User: My target is ferrous iron transport protein A from Bacteroidota: MKLSELKYGETASITGLSDQCRGEARRRLLDLGFVRGTIITVQNISPLGNPIAYSLRDTLIALRKEQADKVFVEREVLKNE

This is the starting minibinder: GLNSSDKKVKIYDKKEYEKEGIEYLEMTIEEAISYLEDELEEAREEGDYERFEAVKFYLSLVKNAENQPPKTLVIFLN

A model of the two together, with the target as the first chain:
């Protein structure tokens, strides 16, 4: 699923970046910790729903929707089947 | 180390990157507030509602950093 699809307070594990995320934009996200296995949480949502602030490691990162659409995640909270 | 600032702000501003080659600006909370207030006024003057609301949101994150700090706050301004 896309990072942009997480709701307020939800937590997920990053699985990768979209092929549409290229060049410097890709490198910046990788440098900030947007790599497989990193845990990320939706911490704040702007009144318009965009941008959204995510907590990742010891950093709070505000991303716009077009950036968050390029991050793939796997939800962590719901484990029961 | 010198000053331990728990409140660092990194602002990625495309204008600074394109103009000066500066990938991001690192600053204190007070400096970030001033930077974003200037951006907010520009958005108001231009009638750019989406940018105005986004910058208001960034300002709220920066102003609240003292109460619930992660160590670093990162903003992609544009």
């Amino acid at each position: 699923m896309k990072l942009s699809e997480l709701k307020y307070g939800e937590t997920a594990s990053i699985t990768g970046l979209s092929d549409q995320c290229r060049g410097e934009a890709r490198r910046r996200l990788l440098d900030l910790g947007f790599v497989r296995g990193t845990i990320i949480t939706v911490q704040n949502i702007s009144p318009l729903g965009n941008p959204i602030a995510y907590s990742l490691r010891d950093t709070l990162i505000a991303l716009r929707k077009e950036q968050a659409d390029k991050v793939f995640v796997e939800r962590e909270v719901l484990k029961n089947e | 180390g010198l000053n331990s600032s728990d409140k660092k702000v990194k602002i990625y501003d495309k204008k600074e990157y394109e103009k000066e080659g500066i990938e991001y600006l690192e600053m204190t909370i007070e400096e970030a507030i001033s930077y974003l207030e200037d951006e907010l006024e520009e958005a108001r003057e231009e009638g750019d509602y989406e940018r105005f609301e986004a910058v208001k949101f960034y300002l709220s994150l920066v102003k609240n950093a003292e109460n619930q700090p992660p160590k670093t706050l990162v903003i992609f301004l544009n």

How does it sit?

Advisor: Structures and outcomes here are all computed, with each mutation's effect inferred from how a model scores the predicted interface. The binder's third strand, around T72 and V74, pairs backbone to backbone with target D58, L60 and A62, and binder F76 rests against target L32, I61, L63 and Q67. From the binder's third helix, F57, Y58 and L61 cover the target surface around P51 and A53. Binder Y12 and E23 meet target R28.

User: What happens if the binder takes R to E at position 51 and V to A at position 62?

Advisor: The pair is superior by the score and becomes the parent, the design that new mutations build on. Binder R51 has no stable contact, whereas E51 forms a salt bridge with target R64, which also gains hydrogen bonds from binder Y58 and L77. Position 62 stays off the target. Charge pairing is a plausible cause, though the two mutations aren't separated.

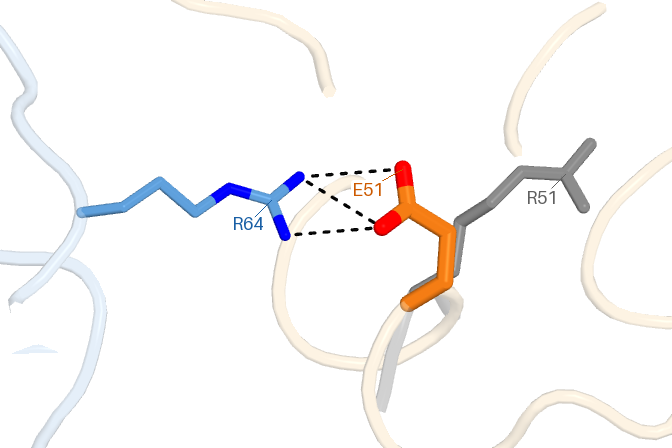
R to E at position 51 beside target R64, with the old side chain gray, the new one orange and target residues blue. The close-ups each come from a single predicted structure, whose polar contacts are dashed; the text goes by what most predictions agree on, which may be fewer bonds.

User: And L to N at position 2?

Advisor: The score is essentially level, so the parent stays. Neither side chain makes a lasting target contact from this binder loop.

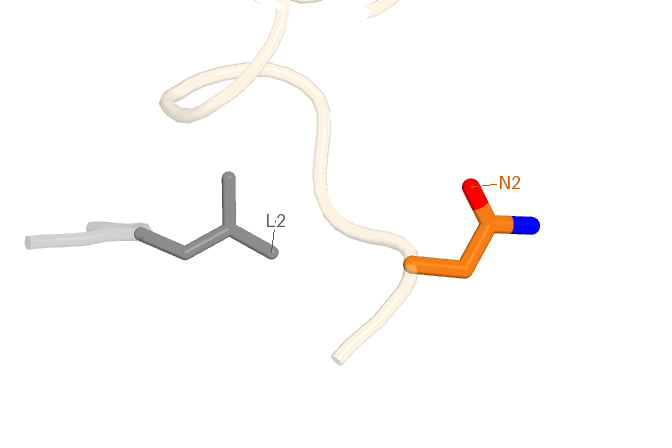
L to N at position 2, with the old binder overlaid on the new pose and no target residue nearby.

User: What about Y to A at position 17 with F to Q at position 76?

Advisor: That is far inferior by the score. Binder Q76 keeps target Q67 and gains a backbone hydrogen bond to A62, but leaves the hydrophobic L32, I61 and L63. Binder A17 loses a faint touch on target E24 and R28. A polar side chain probably suits that oily patch poorly, though either mutation could contribute.

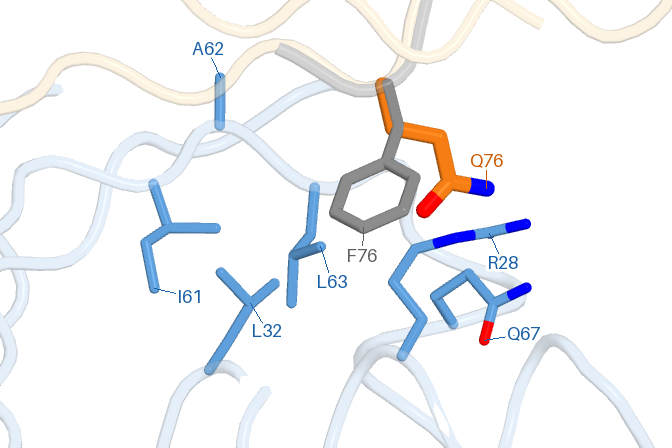
F to Q at position 76, with target L32, I61, L63 and Q67.

User: Suppose we make E to I at position 51 and Y to I at position 58.

Advisor: By the score, the result is much inferior. Both helix residues lose their polar links to target R64, and binder I58 keeps target P51 but not A62. Isoleucine offers neither charge nor hydroxyl, which likely leaves the arginine short of partners.

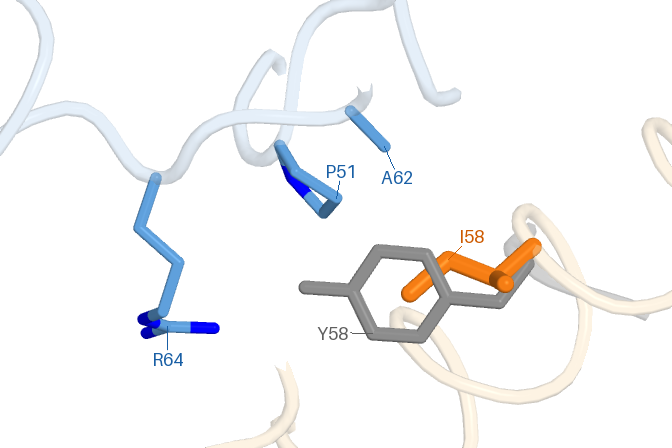
Y to I at position 58, with target P51, A62 and R64.

User: How do Y to D at position 12 and F to L at position 57 fare?

Advisor: They are inferior by a wide margin. Binder D12 gives up the packing on target R28, and binder E23 loses its salt bridges to R27 and R28. Binder L57, smaller than the ring it replaces, no longer reaches target I45, I52 or A53. New contacts elsewhere evidently don't compensate.

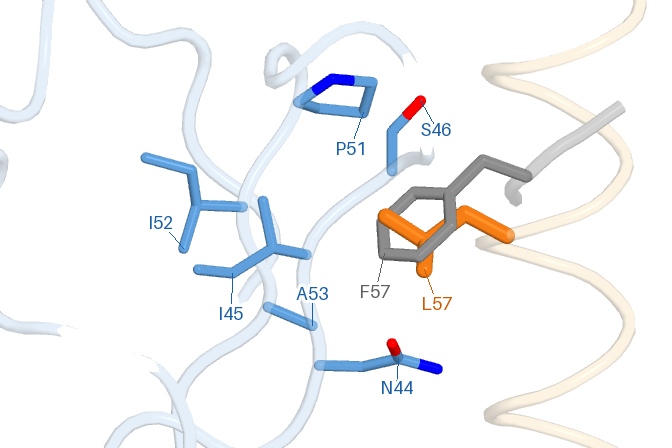
F to L at position 57, with target N44, I45, S46, P51, I52 and A53.

User: And F to L at position 57 with F to Y at position 76?

Advisor: This too scores as far inferior. Binder L57 holds only target S46 and P51, while binder Y76 bonds to R64 through its backbone but leaves L32 and Q67. Both sites lose packing, so the blame can't be assigned.

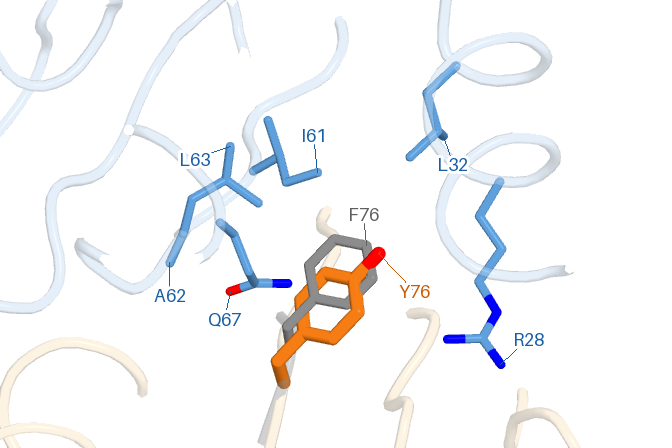
F to Y at position 76, with target L32, I61, L63 and Q67.

User: What of E to L at position 23 and K to L at position 71?

Advisor: The score rates them inferior. In the parent, binder E23 forms salt bridges with target R27 and R28, and binder K71 with target D58. L23 merely grazes the target, and L71's packing on D58, T59 and L60 apparently can't replace the charge pairs.

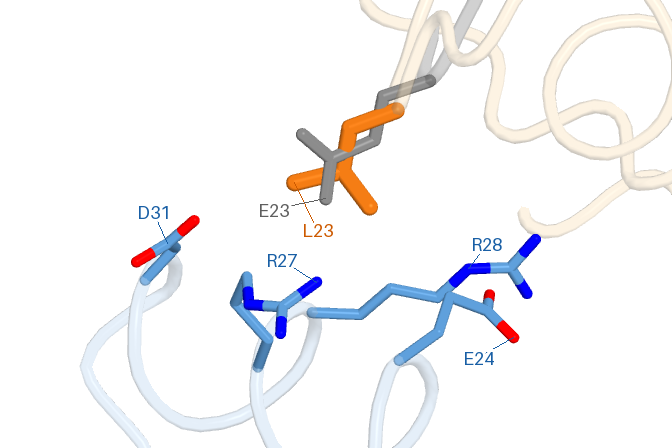
E to L at position 23, with target E24, R27, R28 and D31.

User: Does Y to K at position 24 matter?

Advisor: The score hardly moves, and the parent is kept. This binder loop position has no consistent target contact either way. Binder L77's backbone bond to target R64 disappears at no evident cost.

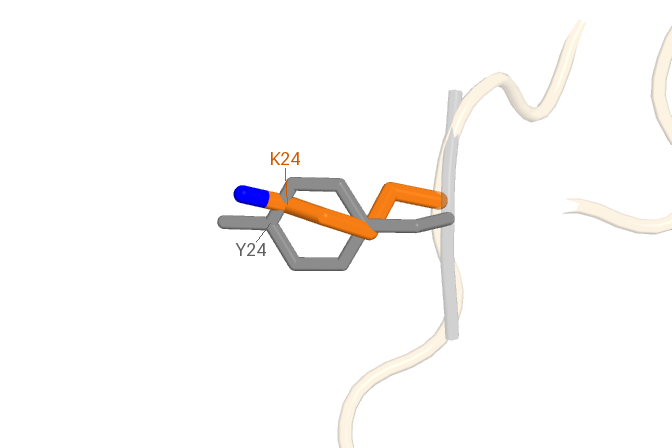
Y to K at position 24, with no target residue close enough to draw.

User: How about V to F at position 74 and L to F at position 77?

Advisor: Together they are greatly inferior by the score. Binder F74 keeps the strand pairing but loses target T59, and binder F77 drops the backbone bond to target R64. The bulkier rings may fit this strand poorly, though the contacts hardly explain so large a fall.

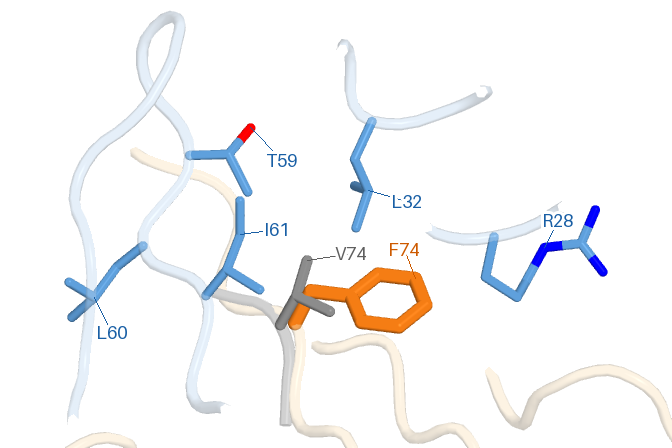
V to F at position 74, with target L32, T59, L60 and I61.

User: Consider E to D at position 51 with L to F at position 61.

Advisor: This design is far inferior to the parent. Binder D51 retains the salt bridge with target R64, while binder F61 leaves target N44 and spreads onto L60, I61 and A62. The ring might crowd the paired strands, but the shorter acid could also matter.

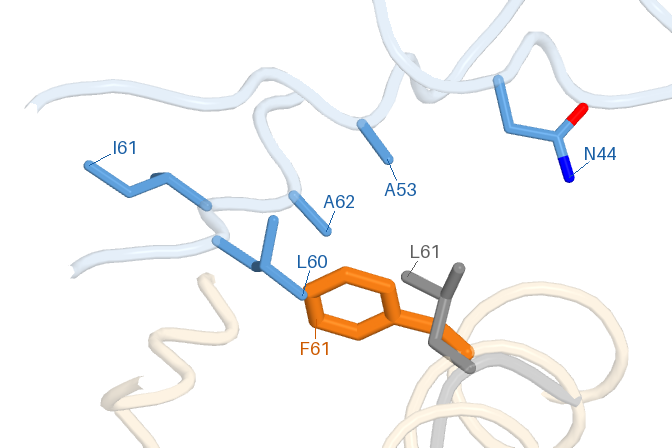
L to F at position 61, with target N44, A53, L60, I61 and A62.

User: What about Y to F at position 17 and F to Y at position 76?

Advisor: The swap is inferior by the score. Binder F17 loses its marginal contact with target E24 and R28, and binder Y76 keeps target L63 and Q67 but not L32 or I61. The added hydroxyl may be unwelcome there, although it isn't tested alone.

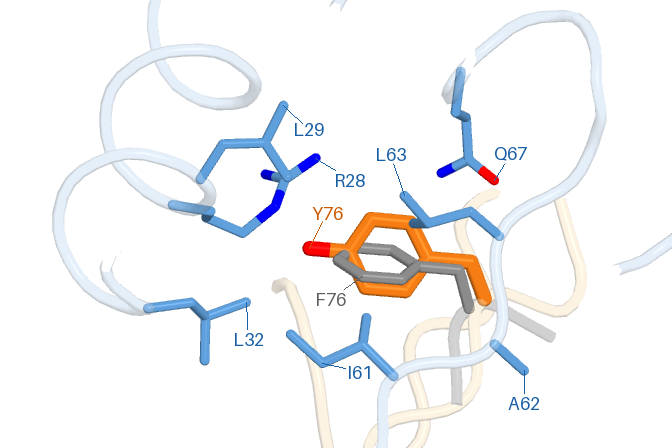
F to Y at position 76, with target L32, I61, L63 and Q67.

User: And F to I at position 57 by itself?

Advisor: It comes out inferior. Binder I57 touches only target S46 and P51, giving up N44, I45, I52 and A53, and binder A54 and L61 also lose packing. This broad patch seems to need a flat ring, which fits the leucine rounds too.

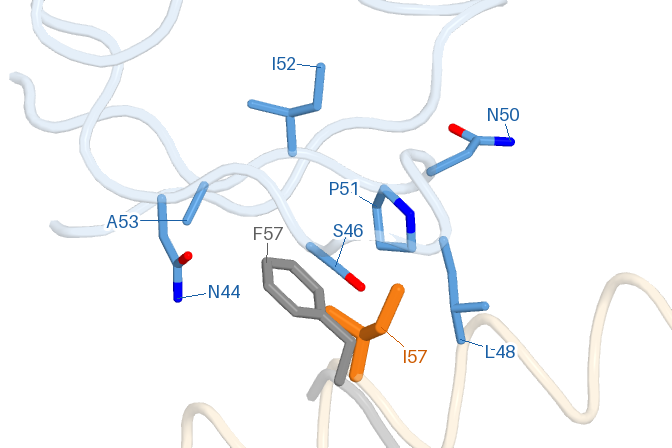
F to I at position 57, with target N44, S46, P51, I52 and A53.

User: What does P to H at position 70 do?

Advisor: By the score it is far superior, and it becomes the parent. In the previous parent, binder P70 has no persistent contact. H70 hydrogen-bonds to target S55 and lies against D58, T59 and L60, while binder Q68 gains a hydrogen bond to target Q43. A ring that can both pack and bond probably secures the loop leading into the paired strand.

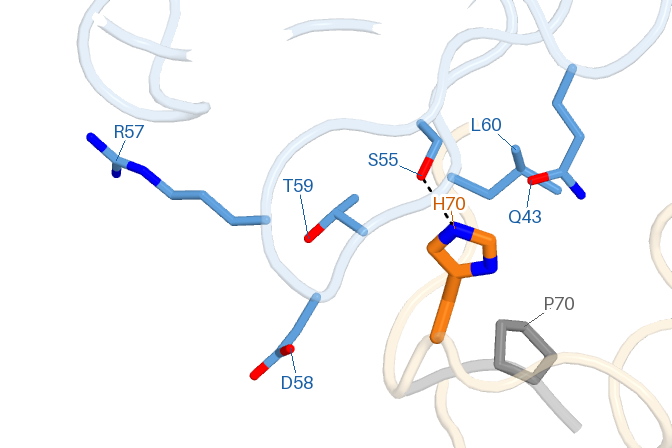
P to H at position 70, with target Q43, S55, D58, T59 and L60.

User: From there, what about F to L at position 57 and F to H at position 76?

Advisor: They are inferior to the new parent. Binder L57 again shrinks its reach to target S46 and P51. Binder H76 hydrogen-bonds to target Q67 and A62 but loses the R28 packing that F76 has in this parent. The loss at 57 might suffice to explain it.

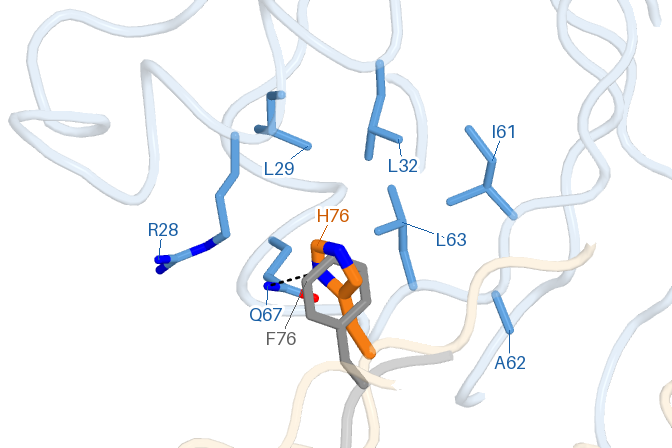
F to H at position 76, with target R28, A62, L63 and Q67.

User: And E to Q at position 53?

Advisor: The two are about equal by the score, so E53 stays. Both binder side chains lean on target L48, suggesting the charge matters little.

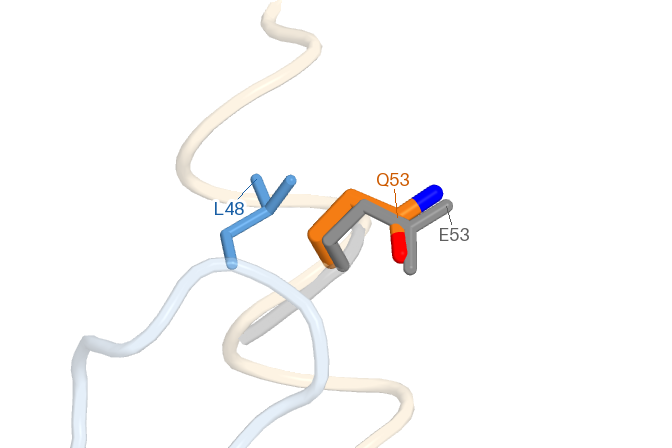
E to Q at position 53, beside target L48.

User: How do A to E at position 54 and L to F at position 77 turn out?

Advisor: Inferior, according to the score. Binder E54 still touches target P51 and forms a salt bridge with R64, but binder E51 loses its own, so the acids may be competing. Binder F77, like L77, only brushes R64.

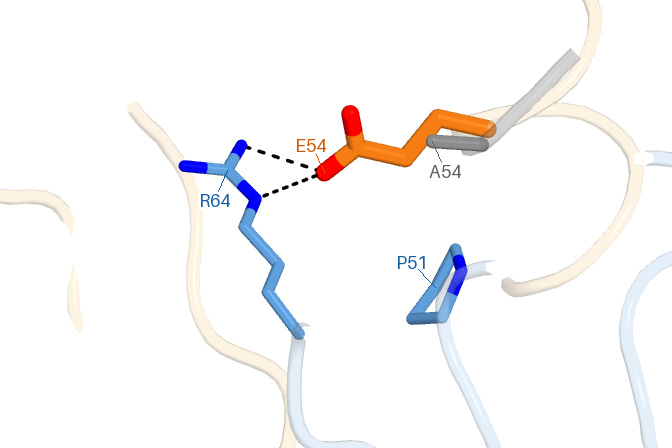
A to E at position 54, with target P51 and R64.

User: What about Y to D at position 12 alone?

Advisor: That one mutation is far inferior by the score. Binder D12 abandons target R28 and scarcely reaches R64, and binder E23's bridge to R28 goes too. The tyrosine ring probably holds that arginine in place, which a short acid fails to do despite its opposite charge.

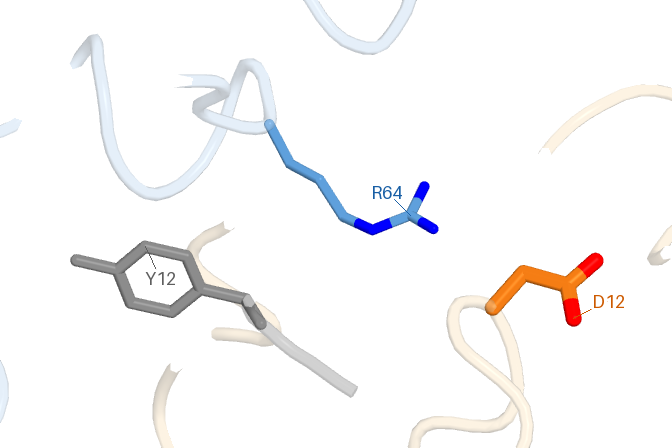
Y to D at position 12 near target R64, with the old binder overlaid on the new pose.

User: And E to Y at position 23 with F to W at position 76?

Advisor: The score marks them as much inferior. Binder Y23 forfeits the bridges to target R27 and R28. Binder W76 reaches further, to target A25 and L29, while binder E51, E53 and A54 lose their contacts. The larger ring may displace the helix, though the lost charge could matter as much.

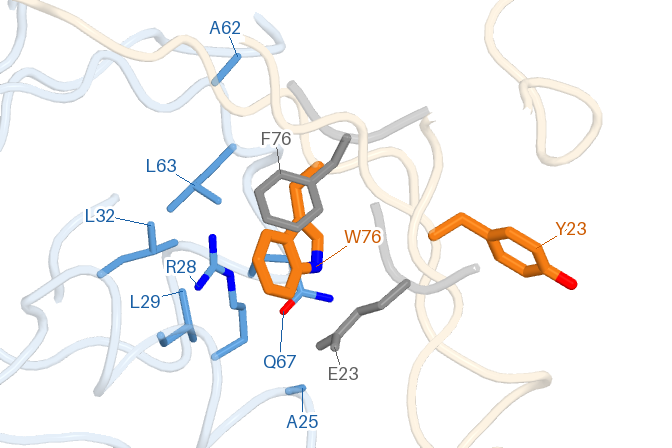
F to W at position 76 and E to Y at position 23, with target A25, R28, L29 and L63.

User: What does L to F at position 77 do alone?

Advisor: It is inferior by the score. Either binder residue just skims target R64, so direct contact doesn't explain it. Binder E23 and F76 both lose target R28, hinting at an indirect shift. This mutation may also account for part of the earlier losses involving it.

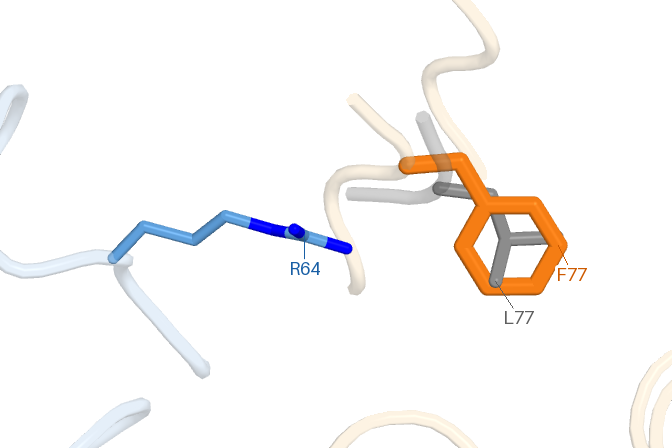
L to F at position 77, beside target R64.

User: Which design is best overall?

Advisor: The one carrying R to E at position 51, V to A at position 62 and P to H at position 70. It is far superior to the start by the score, with a confidently predicted interface: GLNSSDKKVKIYDKKEYEKEGIEYLEMTIEEAISYLEDELEEAREEGDYEEFEAVKFYLSLAKNAENQPHKTLVIFLN

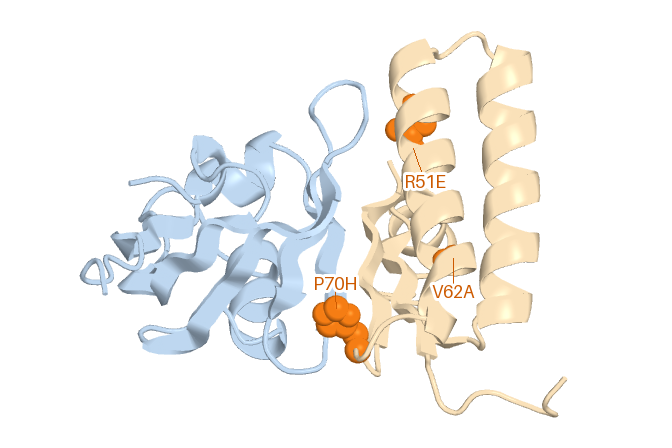
The final complex, with the target pale blue, the binder pale orange and the changed side chains as orange spheres.

User: So what does this target want from a binder?

Advisor: The predictions favor a binder strand paired with target D58, L60 and A62, preceded by histidine at binder position 70 to reach target S55. They favor phenylalanine at binder 57 over the target's N44 to A53 patch, and tyrosine at binder 12 against target R28. With less certainty, since these were only changed in pairs, they favor glutamates at binder 23 and 51 facing the target's arginines, tyrosine at 58 bonding to target R64, and phenylalanine at 76 on target L63.

Binder positions 2, 24 and 53 tolerate the substitutions tried. The predictions argue against aliphatic residues at binder 57, aspartate at 12 and phenylalanine at 77, and more tentatively against extra bulk at 61, 74 or 76, polar residues at 76, and removing the charges that meet target R27, R28 and R64.